Interviewer: The target is a bacterial putative zinc ribbon domain-containing protein: MHNNTCLACGMPLNDKSDFGMKNEQGSFCKHCITPDQKVKSCEEIFNGGVQFFMTAIPGTEKNFAERIVRKNMNNLPYWKKNKSLCLKGAIATDKEFQEILSKLG

The starting binder is a nanobody, numbered sequentially: EVQLVESGGGLVQAGGSLRLFCAASGFISDFSHDAWLRQAPGKRREWVALILYDGKTFYAKSVKDRFTISRDNAKNTVSLQMNSLKPEDTAIYFCAKIALFVLSISVSWGQGTQVTVSS

Folding the sequences together gives this model.
Amino acid sequence: MHNNTCLACGMPLNDKSDFGMKNEQGSFCKHCITPDQKVKSCEEIFNGGVQFFMTAIPGTEKNFAERIVRKNMNNLPYWKKNKSLCLKGAIATDKEFQEILSKLG
Amino acid sequence: EVQLVESGGGLVQAGGSLRLFCAASGFISDFSHDAWLRQAPGKRREWVALILYDGKTFYAKSVKDRFTISRDNAKNTVSLQMNSLKPEDTAIYFCAKIALFVLSISVSWGQGTQVTVSS
Repeated sequence: MHNNTCLACGMPLNDKSDFGMKNEQGSFCKHCITPDQKVKSCEEIFNGGVQFFMTAIPGTEKNFAERIVRKNMNNLPYWKKNKSLCLKGAIATDKEFQEILSKLG
Repeated sequence: EVQLVESGGGLVQAGGSLRLFCAASGFISDFSHDAWLRQAPGKRREWVALILYDGKTFYAKSVKDRFTISRDNAKNTVSLQMNSLKPEDTAIYFCAKIALFVLSISVSWGQGTQVTVSS
């Protein structure tokens, strides 16, 4: 486990420009925080992740991005502890995950 | 932020074996995936082997059952055992470390190590 990562999305917080806030549970990046300094909802973070992958990897279908984001969020202890209906649904298979990783190379 | 250095390349006779190593330093995510890719002269870079953060492995059809990817998290190293080498395995081999976060992607590459398989 990294000592300084965002609990809600997993990104490292080594750059101060990425830092959002800290609470009793841990640290969060600026992208996972509302303007009034609260952790965004599961739905907000999920939808943000879907849009991120569709933009970052052009040609990615929405349903495929959704399956990738569900897998990533369900692997985070924060969302396991704070279970939400927004993460119920199909997750990416290992083959699908391999496919998106290969497109990054 | 993450630096990767490959080693272990060289010249080997067909049928021989080599083991490549990829040493990682810097900030490493627990959700990092590791891959080996290769680029032969005049060809596009192709993926060779992948080890996911949870340890599951995948191989390109051309190397399955001959190559084995493994990872030592305590030493931050990834290796590729290459057996039964063929001349068509000749290429520059690159390691990559990939982290897919919910709202970002991190990819780091090594500089590559040459593998030459003589007939």

Designer: All structures and binding outcomes here are computed predictions, not measurements.

Interviewer: Binder F31 touches target N75 and L76, while V102 hydrogen-bonds backbone to backbone with target C9 and contacts N72 and M73. Does F31→Y with V102→M hurt binding?

Designer: Yes, predicted binding falls sharply. No reliable complex emerges, so the cause is unclear, though the longer methionine may disturb that backbone pairing. The start remains the baseline.

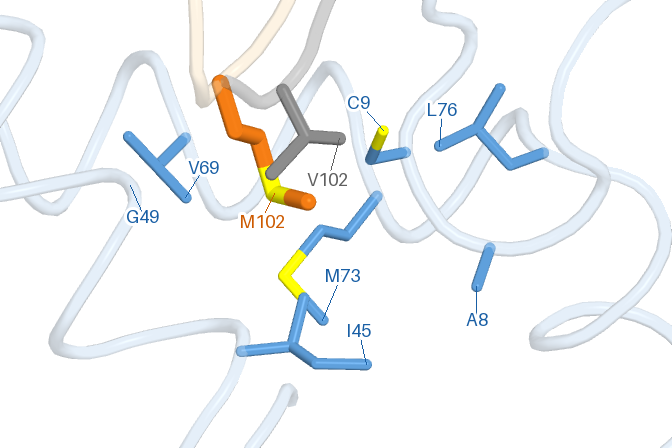
V102→M, with the old side chain gray and the new orange, near target C9, M73 and L76 in blue. In every panel, a dashed line is a polar contact in that particular model; the text follows the consensus of the predictions, so the two can differ.

Interviewer: Binder Y53 hydrogen-bonds to target N75, and D54 has no steady partner. How would Y53→W with D54→N fare?

Designer: Likely better than the baseline, so both carry forward. W53 only grazes target N75 and F97, but N54 hydrogen-bonds to target D94. Removing a negative charge beside that acid plausibly helps.

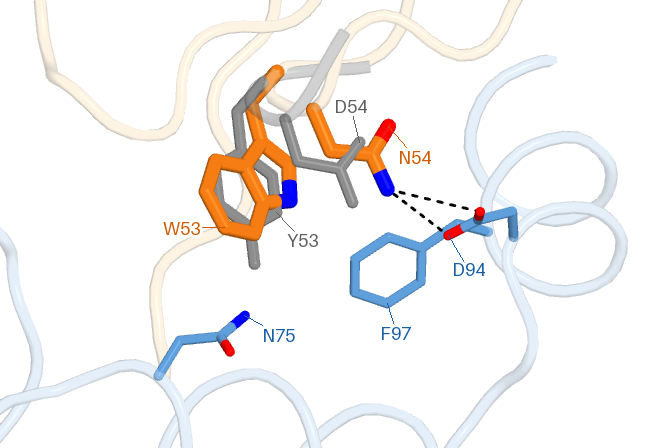
Y53→W and D54→N near target N75, D94 and F97.

Interviewer: In CDR3, L103 rests on target C9, H31 and G48, and S104 brushes target M11 and F52. What would L103→R with S104→L do?

Designer: Probably nothing to predicted binding, and neither is kept. R103 retains only target G48, while L104 skims target M11, P12 and F52. The contacts don't explain why the losses are tolerated.

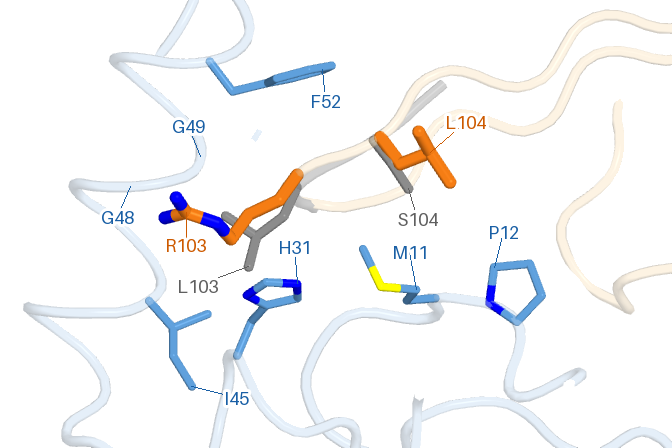
L103→R and S104→L near target M11, H31, G48 and F52.

Interviewer: Binder H33 meets target F97 and L101, and F58 covers target D94, K95 and Q98. Which way does binding move with H33→W and F58→D?

Designer: Steeply downward in the prediction, with no convincing bound arrangement. Tryptophan may crowd the target helix, and aspartate may repel its D94.

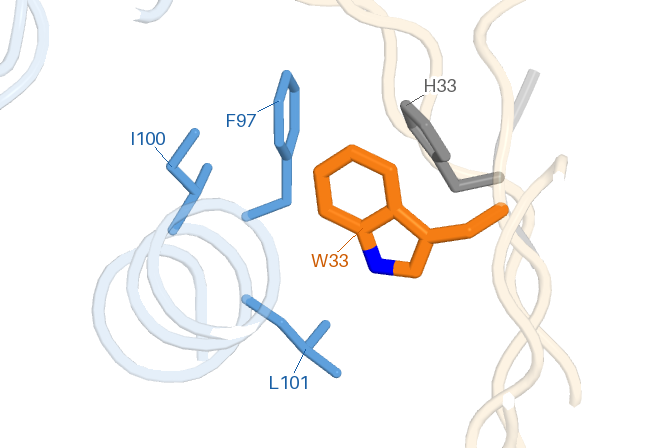
H33→W near target F97, I100 and L101.

Interviewer: In CDR2, L52 and K56 both lean on target D94. What would you anticipate from L52→H with K56→N?

Designer: A large predicted decline. The binder cannot be placed reliably, so I can only suggest that these polar replacements remove useful hydrocarbon packing.

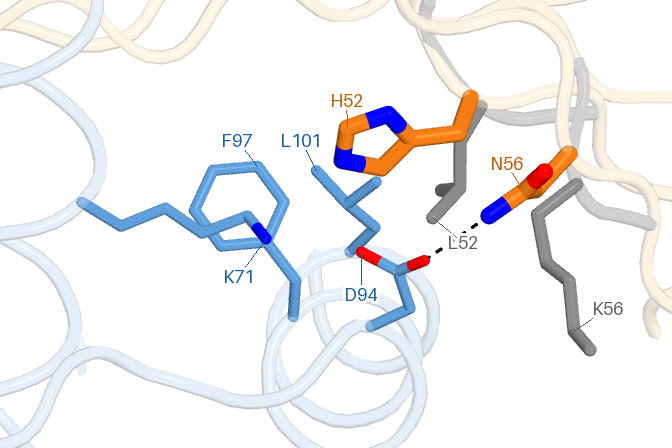
L52→H and K56→N near target D94 and F97.

Interviewer: In CDR1, F27 touches target N3, T5 and P12, and H33 meets target F97 and L101. Does F27→T with H33→W hurt?

Designer: Yes, modelled binding is far worse, with no dependable complex. Two such designs now share H33→W, which makes its bulk suspect, although neither isolates it.

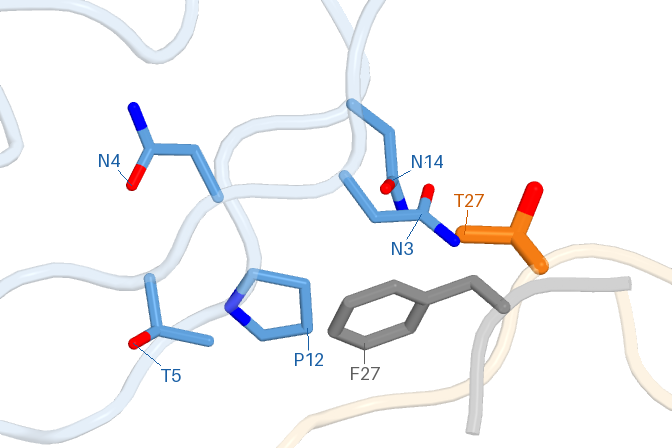
F27→T near target N3, T5 and P12.

Interviewer: Binder H33 still contacts target F97 and L101, while W53 grazes target N75 and F97. How would H33→S with W53→Y fare?

Designer: Better, by prediction, and this becomes the baseline. Y53 regains its hydrogen bond to target N75 and lies against K71 and F97. S33 hardly reaches the target, while binder L52 gains contact with F97. The restored bond, the extra room or both may help.

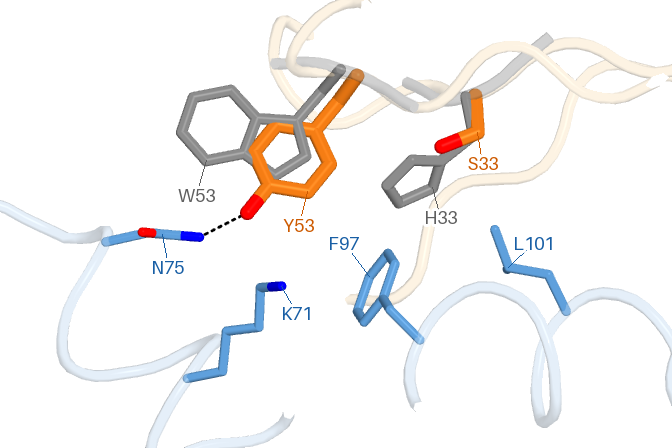
W53→Y and H33→S near target K71, N75, F97 and L101.

Interviewer: Binder K56 now just brushes target D94, and I105 sits against target F52, F53, I57 and L104. What should K56→R with I105→L do?

Designer: Probably nothing to computed binding, so the baseline stands. R56 forms a salt bridge with target D94, but L105 loses target F53 and I57. Gain and loss may cancel.

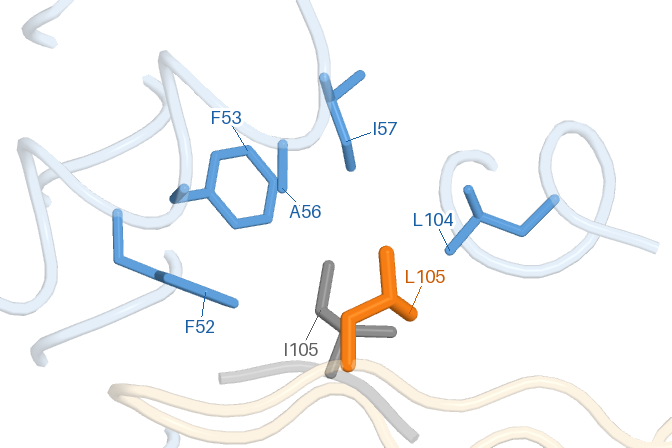
I105→L near target F52, F53, I57 and L104.

Interviewer: Binder D30 has no lasting contact, and L100 in CDR3 nestles among target F53, F97 and L101. In which direction do D30→H and L100→Y take binding?

Designer: Far downward, as modelled. H30 also lacks a partner, and Y100 keeps target F97 and L101 but loses F53. Tyrosine may be too large or polar for this hydrophobic spot.

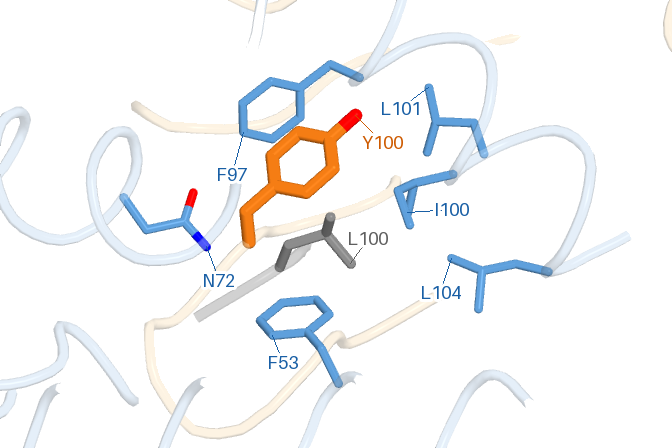
L100→Y near target F53, F97 and L101.

Interviewer: Binder F31 touches target N75, and Y53 hydrogen-bonds to it while contacting target K71 and F97. What would you anticipate from F31→P with Y53→W?

Designer: A decline in predicted binding. P31 makes no steady contact, and W53 only skims target N75. Loosening both holds on that asparagine is a likely cause.

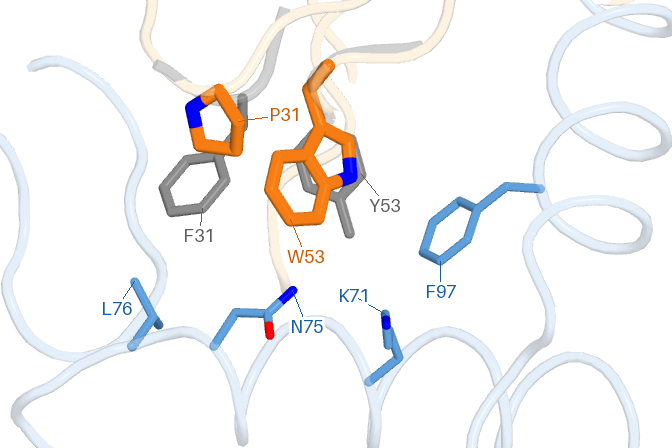
Y53→W and F31→P near target K71, N75, L76 and F97.

Interviewer: Binder F58 covers target D94, K95 and Q98, and L100 meets target F53, F97 and L101. Does F58→M with L100→S hurt?

Designer: Yes, it is predicted to. M58 keeps the same partners. S100 hydrogen-bonds to target N72 but gives up F53 and L101, suggesting that a polar bond poorly replaces hydrophobic packing here.

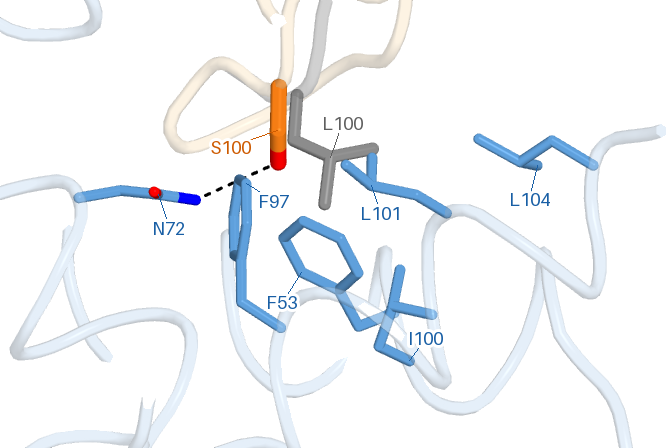
L100→S near target F53, N72, F97 and L101.

Interviewer: Binder N54 hydrogen-bonds to target D94, which F58 covers along with target K95 and Q98. How would N54→T with F58→N compare?

Designer: Likely worse than the baseline. T54 scarcely reaches target D94, and N58 retains only target Q98. Both mutations appear to loosen CDR2's fit along this helix.

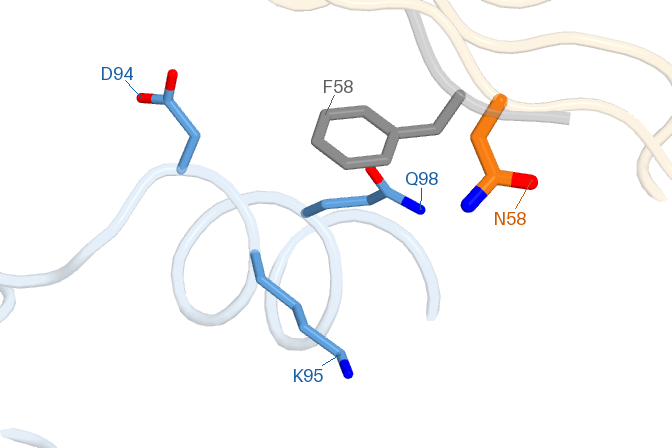
F58→N near target D94, K95 and Q98.

Interviewer: Binder L100 touches target F53, F97 and L101, and L103 touches target C9, H31 and G48. What would L100→F with L103→F do to binding?

Designer: I expect them to weaken it. The rings reach further, F100 adding target I68, I100 and L104, and F103 adding target C32, I45 and G49. However, binder V102 loses target N72 and M73, so the bulk may unseat the loop.

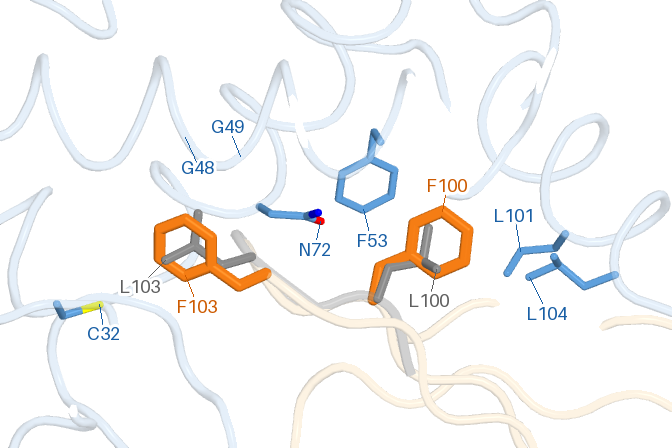
L100→F and L103→F near target C32, G48, F53 and L101.

Interviewer: Binder S29 has no steady partner, and L100 still meets target F53, F97 and L101. Which way does binding go with S29→P and L100→V?

Designer: Upward in the prediction, and both join the baseline. V100 keeps target F53 and F97, and P29 makes no lasting contact, so contacts don't explain the gain. Valine may fit more easily, or proline may stiffen CDR1.

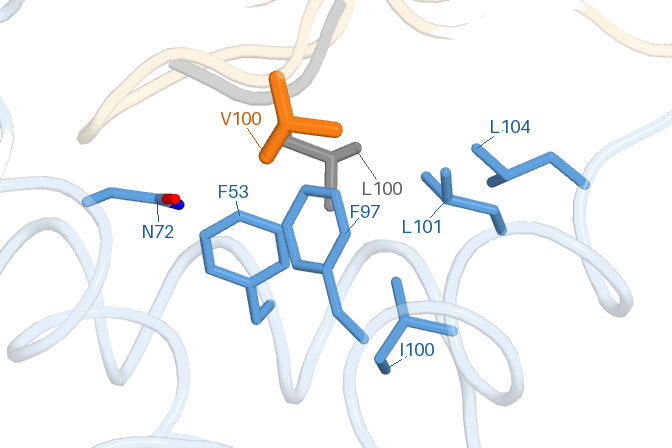
L100→V near target F53, F97 and L101.

Interviewer: Binder S33 grazes target F97 and L101, and I105 contacts target F52, F53 and L104. What do you anticipate from S33→H with I105→L?

Designer: A modelled decline. H33 presses on target F97 and L101 again, while binder Y53 loses F97 and L105 loses target F53. Since I105→L was tolerated alongside K56→R, crowding by histidine is plausible, though unproven.

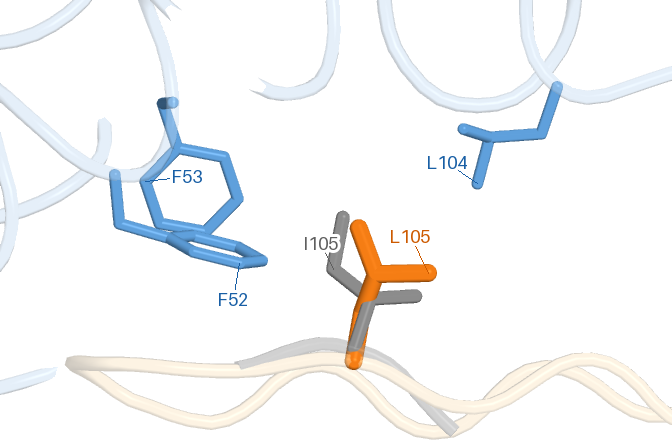
I105→L near target F52, F53 and L104.

Interviewer: Binder L50 rests on target Q98 and L101, and F101 lies along target G10, M11 and P12. Does L50→R with F101→I hurt?

Designer: Yes, severely in the prediction, leaving no trustworthy complex to inspect. Arginine may bury a charge against the helix, and isoleucine may cover the target loop less well than a flat ring.

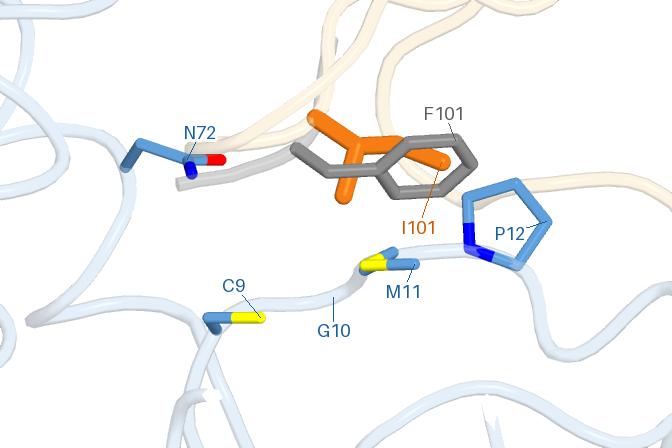
F101→I near target G10, M11 and P12.

Interviewer: Binder Y53 engages target K71, N75 and F97, and V102 meets target C9, N72 and M73. How would Y53→W with V102→I fare?

Designer: Likely worse than the baseline. I102 keeps its backbone bond and neighbours, adding target L76. W53 touches only target N75, without the hydrogen bond, which makes it the likelier cause.

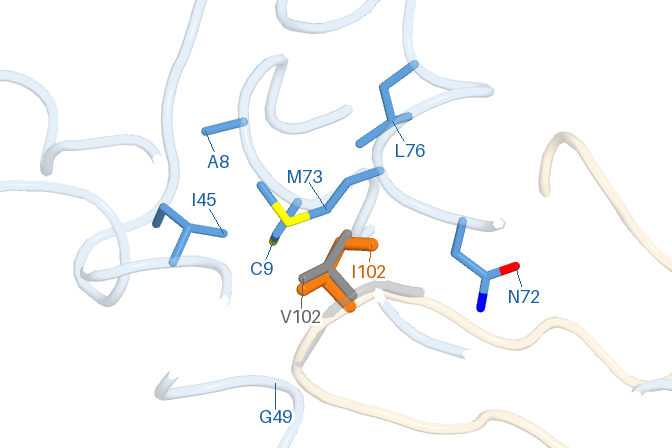
V102→I near target C9, N72, M73 and L76.

Interviewer: Which design ranks best overall?

Designer: The one carrying S29→P, H33→S, D54→N and L100→V, predicted to bind far better than the start, with a confidently modelled interface: EVQLVESGGGLVQAGGSLRLFCAASGFIPDFSSDAWLRQAPGKRREWVALILYNGKTFYAKSVKDRFTISRDNAKNTVSLQMNSLKPEDTAIYFCAKIAVFVLSISVSWGQGTQVTVSS

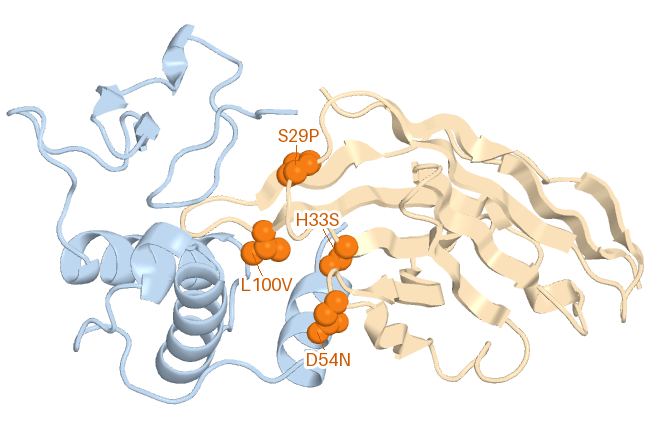
The whole final complex, target pale blue and binder pale orange, with side chains that differ from the start as orange spheres.

Interviewer: What does this target want from a binder?

Designer: The predictions favor a hydrophobic CDR3 without excess bulk. That means a compact V100 against target F53 and F97, an aromatic F101 along target G10 to P12, V102 paired with the backbone of target C9, and a branched I105 against target F52, F53 and L104.

In CDR2, they favor Y53 hydrogen-bonding to target N75 and a neutral N54 bonding to target D94, with nonpolar L50, L52 and F58 along that helix. In CDR1, they favor a small residue at 33 and accept proline at 29.

They disfavor tryptophan at binder 33 or 53, aromatic or polar residues at 100, and short polar replacements at 58. Because the mutations come in pairs, these individual preferences are inferences, but fit appears to matter more here than simply adding contacts.